Side-chain swaps in an antibody Fv against a DUF732 protein

The target was a DUF732 domain-containing protein from Mycobacteriaceae.

Target sequence: MDKIKMLMTILAGAGVALWTAGVATADDYMFLDEVRQKVGAPISAEHALKLGHVACDAIRDGVNSGLSFGSARAKADEAVGWAQQDMGLSMSMPDGMFLVEAAEHQLC

Starting Fv, with the heavy chain (HC) and light chain (LC) each numbered sequentially: VH: EVQLVQSGAEVKKPGESLKISCKGSGYSFTNYFIGWVRQMPGKGLEWMGIIFIEKSSIRYSPSFQGQVTISADKSITTAYLQWSSLKASDTAMYYCARIEVDDDKSPVHWGQGTLVTVSS VL: DIVMTQTPLSSPVTLGQPASISCRSSQSLVFGGSNTYFYWLQQRPGQPPRLLIYEVSNRASGVPDRFSGSGAGTDFTLKISRVEAEDVGVYYCMQFMFYRFTFGGGTKVEIK

Computed backbone of the complex, before any changes:
């Protein structure tokens, strides 16, 4: 079991609050698991979730404004890239690409 | 020495499928992008899409989304560009290009090109 | 998408004279504080593209020192100090930021 799954298992076993989050908690777990498998830079669960929501918001806003999905994803790639820099993270460009994919698969 | 060797020229008819390849050699396997670029006769360069080989992560140009499929087989260091149904307007030269993303230098290496001719 | 606007479209030059090619990106190409994902390519007649300059100003292996690149942010320049017959071809600027190649329209350098 990788460190992401072990950490989420420990948190889930420790807190009733995680169970009250229901489906949203399950989506967060699946997202964090995919991030930890694919993103090379160490990133906290808190930062990963913030970036995941940045990606989903950019995709949603792009699609709602009439962009194709590919164009909306390009906006998400850019938004995550700048957001991680503003947070002082050391993610590479490929890491941003992988995080956006994990968000699409699991959060959005 | 980094080398990208593309599959040979193709002559096809409209409606046929096609898969062309780009094989890399002379470098370590995993931390690079392969991009596909179209050049129509007498025209400039147009990017079609890219793949990050190690993770099979793909991005398409909006103009090519749904028109082609990009894939890779990392066990043989090969990327692919594929059409399910060719059109005469797909007649062009197709290049692959490699960008390594490690550290502070990002040189780009180009394949020799694959000429695809689609005619009735 | 990041748009690369390249000028001039054609650059006829006398042998031994300088040539200068400009490229403007629609957004900054600086990422991570120091990397600038901007490139110059040469395509001789009938050949694949060839990397000339990477990351604004670095000459690729085997590129003569008469080629130089400069610029910052969104405005970039390729200079050929003395054009030789072998320099005939089309020059493209290219960016690779946020997992996409985008190319300028090309500048044809030719001997007049």
């Amino acid at each position: 079991m990788d460190k992401i799954k072990m950490l989420m298992t420990i948190l889930a076993g420790a807190g009733v609050a995680l169970w009250t989050a229901g489906v949203a908690t399950a989506d967060d777990y699946m997202f964090l698991d995919e991030v930890r498998q694919k993103v090379g830079a160490p990133i906290s669960a808190e930062h990963a979730l913030k970036l995941g929501h940045v990606a989903c918001d950019a995709i949603r806003d792009g699609v709602n404004s009439g962009l194709s999905f590919g164009s909306a994803r390009a906006k998400a790639d850019e938004a995550v890239g700048w957001a991680q820099q503003d947070m002082g993270l050391s993610m590479s460009m490929p890491d941003g690409m992988f995080l956006v994919e994990a968000a699409e698969h699991q959060l959005c | 020495e980094v080398q990208l060797v593309q599959s040979g020229a193709e002559v096809k008819k409209p409606g046929e499928s096609l898969k062309i390849s780009c094989k890399g050699s002379g470098y370590s396997f995993t931390n690079y992008f392969i991009g596909w670029v179209r050049q129509m006769p007498g025209k400039g360069l147009e990017w079609m899409g890219i793949i990050f080989i190690e993770k099979s992560s793909i991005r398409y140009s909006p103009s090519f989304q749904g028109q082609v499929t990009i894939s890779a087989d990392k066990s043989i260091t090969t990327a692919y560009l594929q059409w399910s149904s060719l059109k005469a307007s797909d007649t062009a030269m197709y290049y692959c290009a490699r960008i390594e993303v490690d550290d502070d230098k990002s040189p780009v290496h180009w394949g020799q090109g694959t000429l695809v001719t689609v005619s009735s | 998408d990041i748009v690369m606007t390249q000028t001039p479209l054609s650059s006829p030059v006398t042998l031994g004279q300088p040539a200068s090619i400009s490229c403007r990106s629609s957004q900054s190409l600086v990422f991570g504080g120091s990397n600038t994902y901007f490139y110059w390519l040469q395509q001789r007649p009938g050949q694949p593209p060839r990397l000339l300059i990477y990351e604004v100003s670095n000459r690729a292996s085997g590129v003569p020192d008469r080629f130089s690149g400069s610029g910052a942010g969104t405005d970039f320049t390729l200079k050929i100090s003395r054009v030789e017959a072998e320099d005939v071809g089309v020059y493209y600027c290219m960016q690779f930021m946020f997992y996409r190649f985008t190319f300028g329209g090309g500048t044809k350098v030719e001997i007049k």

All structures and binding changes described here are computed predictions, not laboratory observations.

Candidate 1. The swap HC K55I replaced a CDR-H2 lysine that lay against target Lys38 and Phe98. The result was a poorer predicted binder than the starting design, which remained the current lead. Isoleucine touched the same target residues, but packing shifted elsewhere, and HC Phe52 lost contact with target Pro94. A long, flexible, charged side chain may suit this spot better than a branched hydrocarbon.

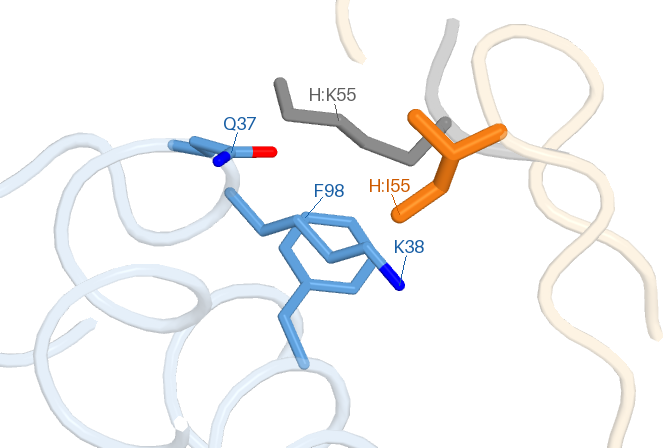
HC K55I near target Gln37, Lys38 and Phe98, with the old side chain in gray, the new one in orange and target residues in blue. Here and below, any dashes link polar atoms that lie close in one sampled model; the text goes by what most predictions agree on, which may be fewer bonds.

Candidate 2. HC R59Q altered a CDR-H2 arginine that formed salt bridges with target Asp77 and Glu101 and a hydrogen bond to the backbone of target Met97. The arginine also rested against target Asp77, Met97 and the like-charged Arg73. This swap brought a predicted loss. Glutamine made only a hydrogen bond to target Asp77, suggesting that a shorter, neutral amide could not link the two acids.

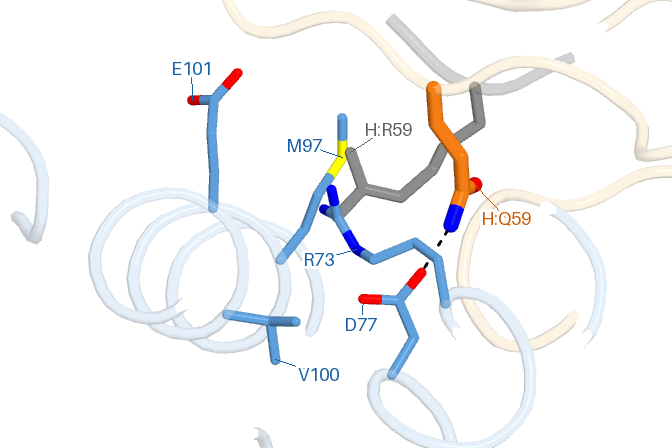
HC R59Q with target Arg73, Asp77, Met97 and Glu101.

Candidate 3. HC R59S put serine in place of the same arginine, which spanned target Asp77 and Glu101. The candidate was expected to be a much weaker binder than the current lead. Its placement on the target could not be modelled reliably, so no new contacts could be assigned. Serine was presumably too short to reach the arginine's partners.

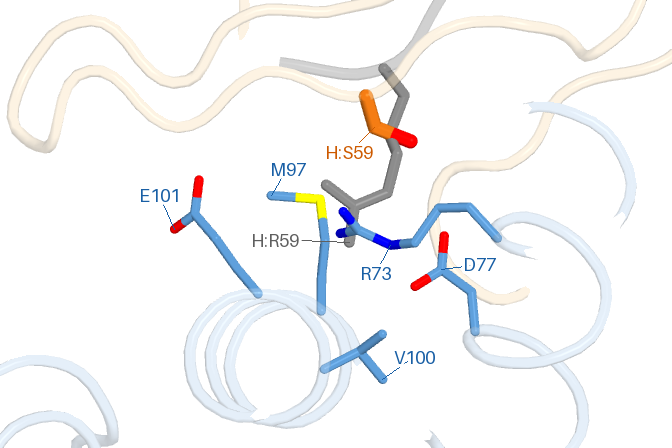
HC R59S beside target Arg73, Asp77, Met97 and Glu101.

Candidate 4. HC S57E changed a CDR-H2 serine that touched target Met97 and Phe98 and hydrogen-bonded to target Glu101. A predicted loss followed. Glutamate still packed against these residues, but the hydrogen bond was gone and its negative charge sat close to target Glu101. Trading a hydrogen-bond donor for a repelling carboxylate was the likely cost.

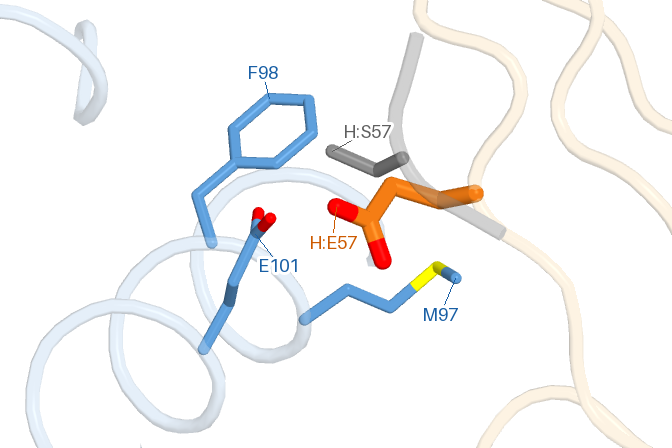
HC S57E with target Met97, Phe98 and Glu101.

Candidate 5. HC F52Y added a hydroxyl to a CDR-H2 ring that rested on target Pro94 and Phe98. This candidate was a better predicted binder and became the current lead. Tyrosine kept the same partners, as suits an aromatic ring on a nonpolar patch. No new hydrogen bond appeared, so the contacts did not explain the gain.

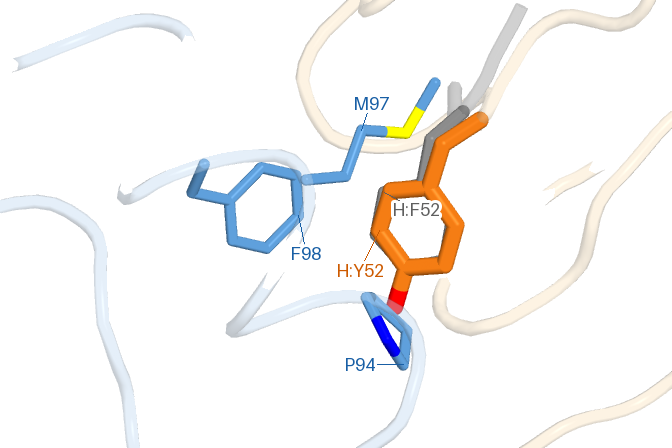
HC F52Y beside target Pro94, Met97 and Phe98.

Candidate 6. With HC Tyr52 carried forward, HC R59K substituted lysine for the arginine paired with target Asp77 and Glu101. The predicted loss was large, and no trustworthy bound arrangement emerged. Positive charge alone was apparently insufficient. Arginine's flat guanidinium group can donate hydrogen bonds across a wider span than lysine's single amine, which may have mattered between two acids.

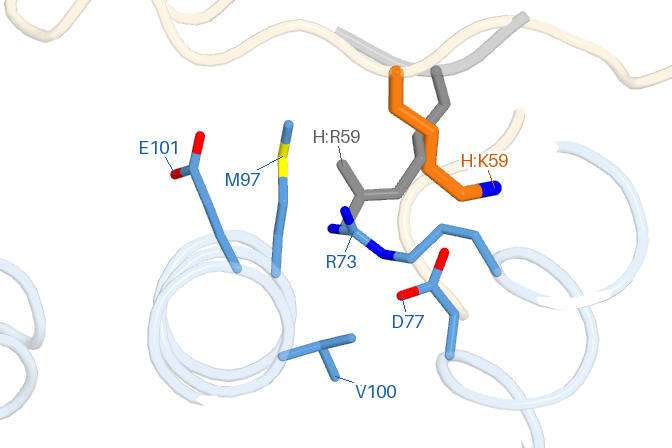
HC R59K among target Arg73, Asp77, Met97 and Glu101.

Candidate 7. HC R59H placed an imidazole ring where arginine had engaged both target acids and the backbone of target Met97. It gave a far poorer predicted binder. Histidine hydrogen-bonded to target Arg73 and touched target Met97, while HC Lys55 gained a hydrogen bond to the backbone of target Lys38. These contacts seemingly could not make up for the missing salt bridges.

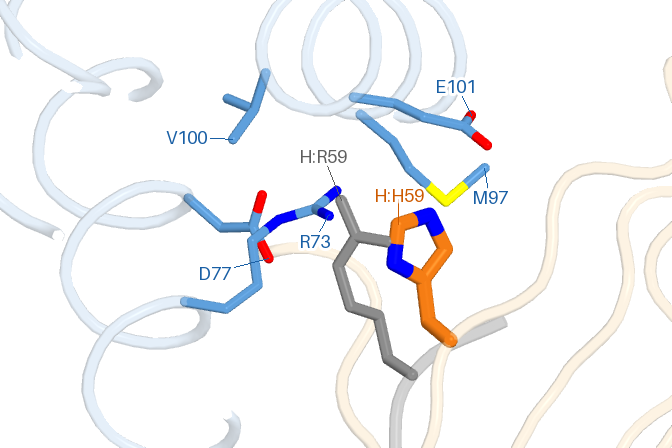
HC R59H with target Arg73, Asp77, Met97 and Glu101.

Candidate 8. HC K55N shortened the side chain that lay along target Lys38 and Phe98. This design was expected to be a weaker binder than the current lead. Asparagine stayed on target Phe98 but no longer reached target Lys38. Since isoleucine had kept both contacts and also fared worse, the shared loss of length or positive charge was the more plausible cause.

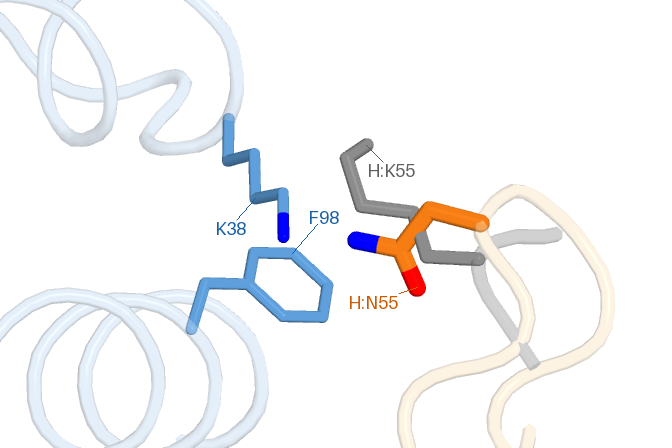
HC K55N next to target Lys38 and Phe98.

Candidate 9. HC Y52D exchanged the tyrosine on target Pro94 and Phe98 for aspartate. The outcome was a large predicted loss. Aspartate retained only target Phe98, and other contacts fell away, including HC Ser57 with target Met97 and LC Phe96 with target Met93. A small charged group probably covered this nonpolar patch poorly and was costly to strip of water.

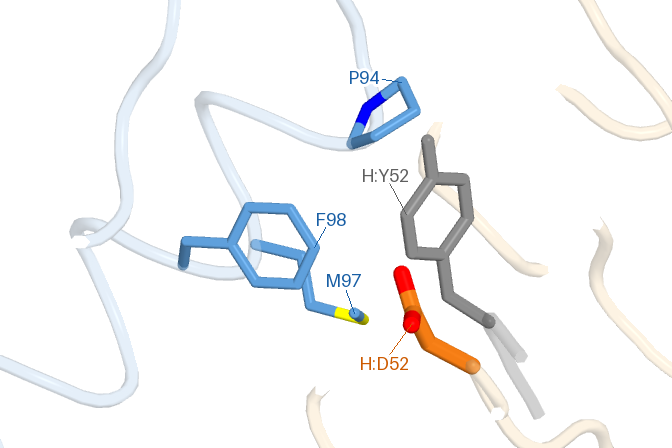
HC Y52D beside target Pro94, Met97 and Phe98.

Candidate 10. LC F98W enlarged a CDR-L3 ring that sat against Glu78, Gly81 and Trp82 on a target helix. Predicted binding was essentially unchanged, and the current lead kept its phenylalanine. Tryptophan met the same residues, while LC Phe31 picked up a contact with target Gln85. Either aromatic ring appeared able to cover this stretch of helix.

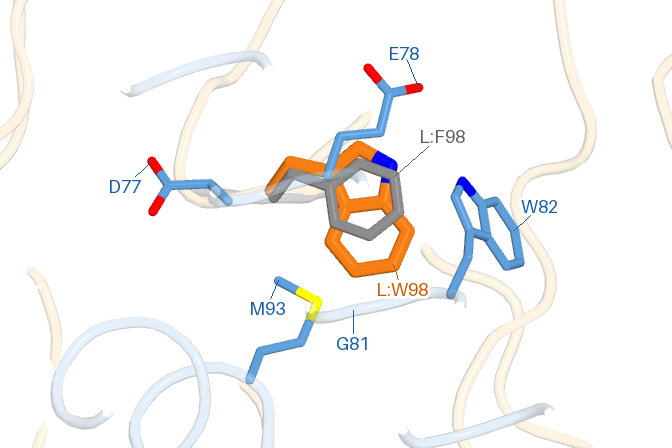
LC F98W with target Glu78, Gly81 and Trp82.

Candidate 11. LC G32N gave a side chain to a CDR-L1 glycine whose backbone hydrogen-bonded to target Gln85. The swap produced a predicted gain and joined HC F52Y in the current lead. Asparagine preserved that bond, added hydrogen bonds to target Gln84 and the backbone of target Met91, and leaned on target Ser90. An amide can both donate and accept hydrogen bonds, which likely suited this polar junction of helix and loop.

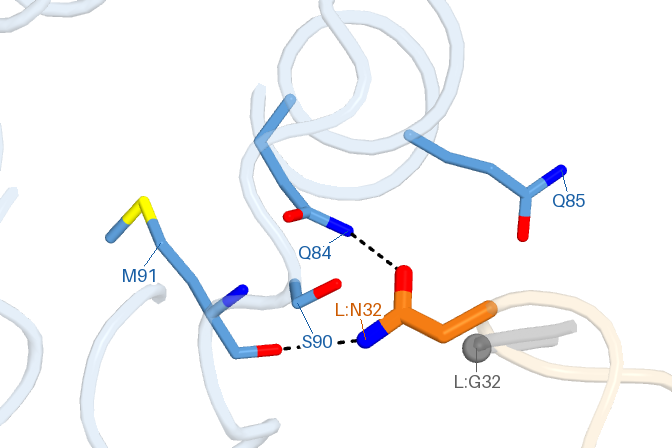
LC G32N among target Gln84, Gln85, Ser90 and Met91.

Candidate 12. HC K55R put arginine in place of the lysine touching target Lys38 and Phe98. The candidate was expected to bind about as well as the current lead, and the swap was not kept. Arginine contacted target Phe98 and hydrogen-bonded to the backbone of target Lys38. This fitted a preference for a long, positive side chain, although no salt bridge accounted for it.

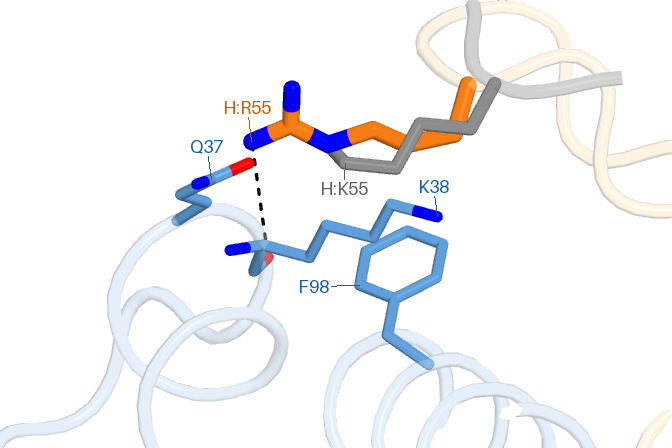
HC K55R near target Gln37, Lys38 and Phe98.

Candidate 13. HC S57I replaced the serine that, in the current lead, touched target Met97 and hydrogen-bonded to target Glu101. It made for a poorer predicted binder. Isoleucine pressed against target Phe98 and Glu101 without the hydrogen bond, and HC Tyr52 lost target Pro94. Together with the glutamate result, this suggested that the site favored a small hydrogen-bond donor.

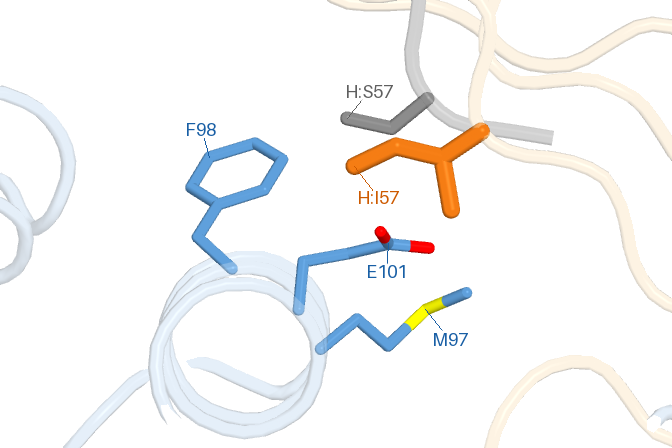
HC S57I with target Met97, Phe98 and Glu101.

Candidate 14. HC F33L substituted leucine for a CDR-H1 phenylalanine that lay on target Pro94 and Met97. A weaker binder was predicted. Leucine only grazed target Met97 and no longer met the proline. Hydrophobic character alone seemed inadequate without the reach and broad face of the ring.

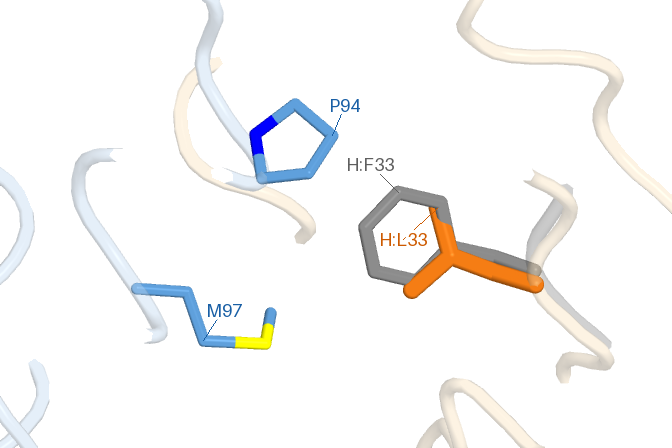
HC F33L beside target Pro94 and Met97.

Candidate 15. LC S28M lengthened a CDR-L1 serine that made only glancing contact with target Trp82. There was no appreciable predicted change, so serine stayed. Methionine likewise just brushed the tryptophan, and the position was probably too peripheral for the added length to matter.

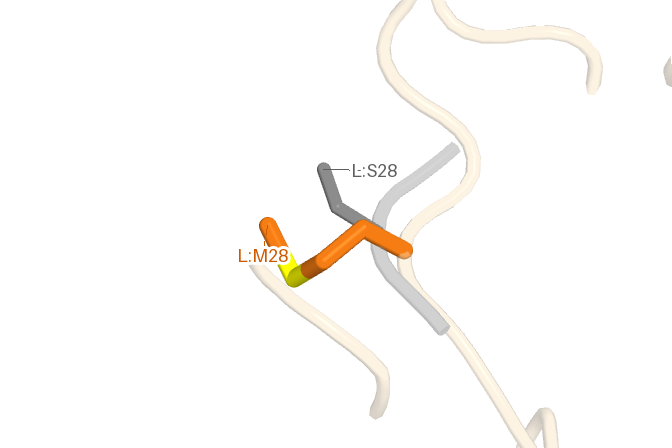
LC S28M, with no target residue near enough to be drawn.

Candidate 16. HC R59E reversed the charge of the arginine that bridged target Asp77 and Glu101 beside target Arg73. This candidate was a much poorer predicted binder. Glutamate formed a salt bridge with target Arg73 but sat near the like-charged target Asp77, and HC Tyr52 slipped off target Pro94. Pairing with the target's arginine apparently could not repay the loss of both acidic partners.

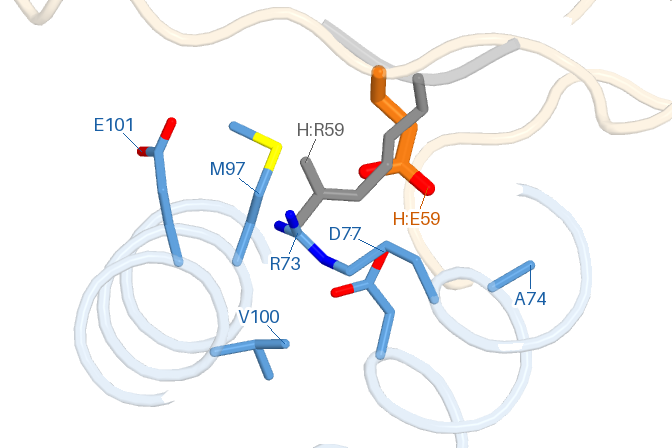
HC R59E among target Arg73, Ala74, Asp77, Met97 and Glu101.

Candidate 17. HC R59L put a hydrocarbon side chain where arginine had packed against target Arg73 and Met97 and paired with the two acids. The result was a predicted loss. Leucine kept that packing but made none of the polar bonds, while LC Arg100 gained a salt bridge to target Asp77 and came close to target Arg73. Retained packing and this substitute bridge may have limited the damage, though the contacts did not fully explain why leucine and glutamine cost less than the other replacements.

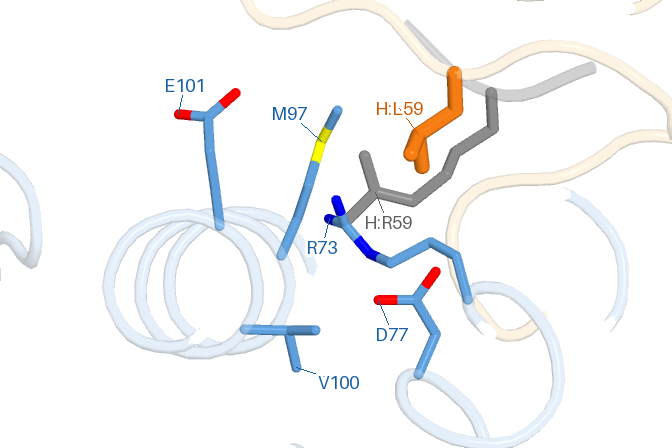
HC R59L with target Arg73, Asp77, Met97 and Glu101.

The best design overall was candidate 11, carrying HC F52Y + LC G32N. It was expected to be a much stronger binder than the starting Fv, although its interface was predicted with only moderate confidence.

Final sequence: VH: EVQLVQSGAEVKKPGESLKISCKGSGYSFTNYFIGWVRQMPGKGLEWMGIIYIEKSSIRYSPSFQGQVTISADKSITTAYLQWSSLKASDTAMYYCARIEVDDDKSPVHWGQGTLVTVSS VL: DIVMTQTPLSSPVTLGQPASISCRSSQSLVFNGSNTYFYWLQQRPGQPPRLLIYEVSNRASGVPDRFSGSGAGTDFTLKISRVEAEDVGVYYCMQFMFYRFTFGGGTKVEIK

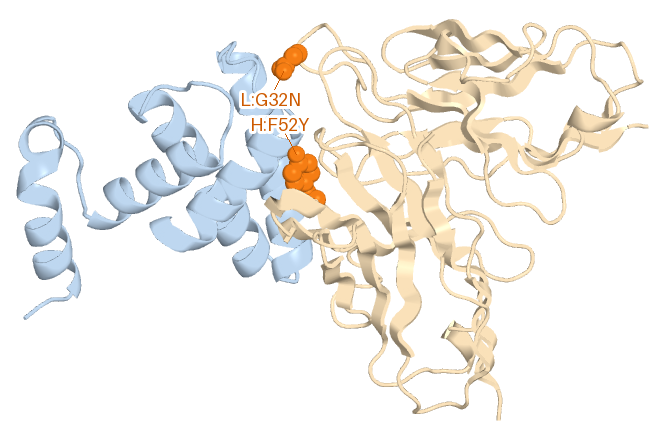
The whole final complex, with the target in pale blue, the binder in pale orange and the side chains from HC F52Y + LC G32N as orange spheres.

Taken together, the predictions favored aromatic cover for the target's nonpolar patch at Pro94, Met97 and Phe98, with phenylalanine at HC 33 and tyrosine at HC 52. Beside that patch they favored arginine at HC 59 to span target Asp77 and Glu101, serine at HC 57 to hydrogen-bond to target Glu101, and lysine or arginine at HC 55.

On the light chain, they favored asparagine at LC 32 for the polar groups around target Gln84 and Met91, and accepted phenylalanine or tryptophan at LC 98. LC Phe31, Tyr37, Phe96 and Tyr99 gathered around target Met93, and LC Arg100 paired with target Glu78, but no swap tested these positions.

The predictions argued against replacing HC Arg59, even with lysine, and against acids at HC 52, 57 or 59. They also disfavored removing the rings at HC 33 and 52, adding bulk at HC 57, or putting a shorter, neutral side chain at HC 55.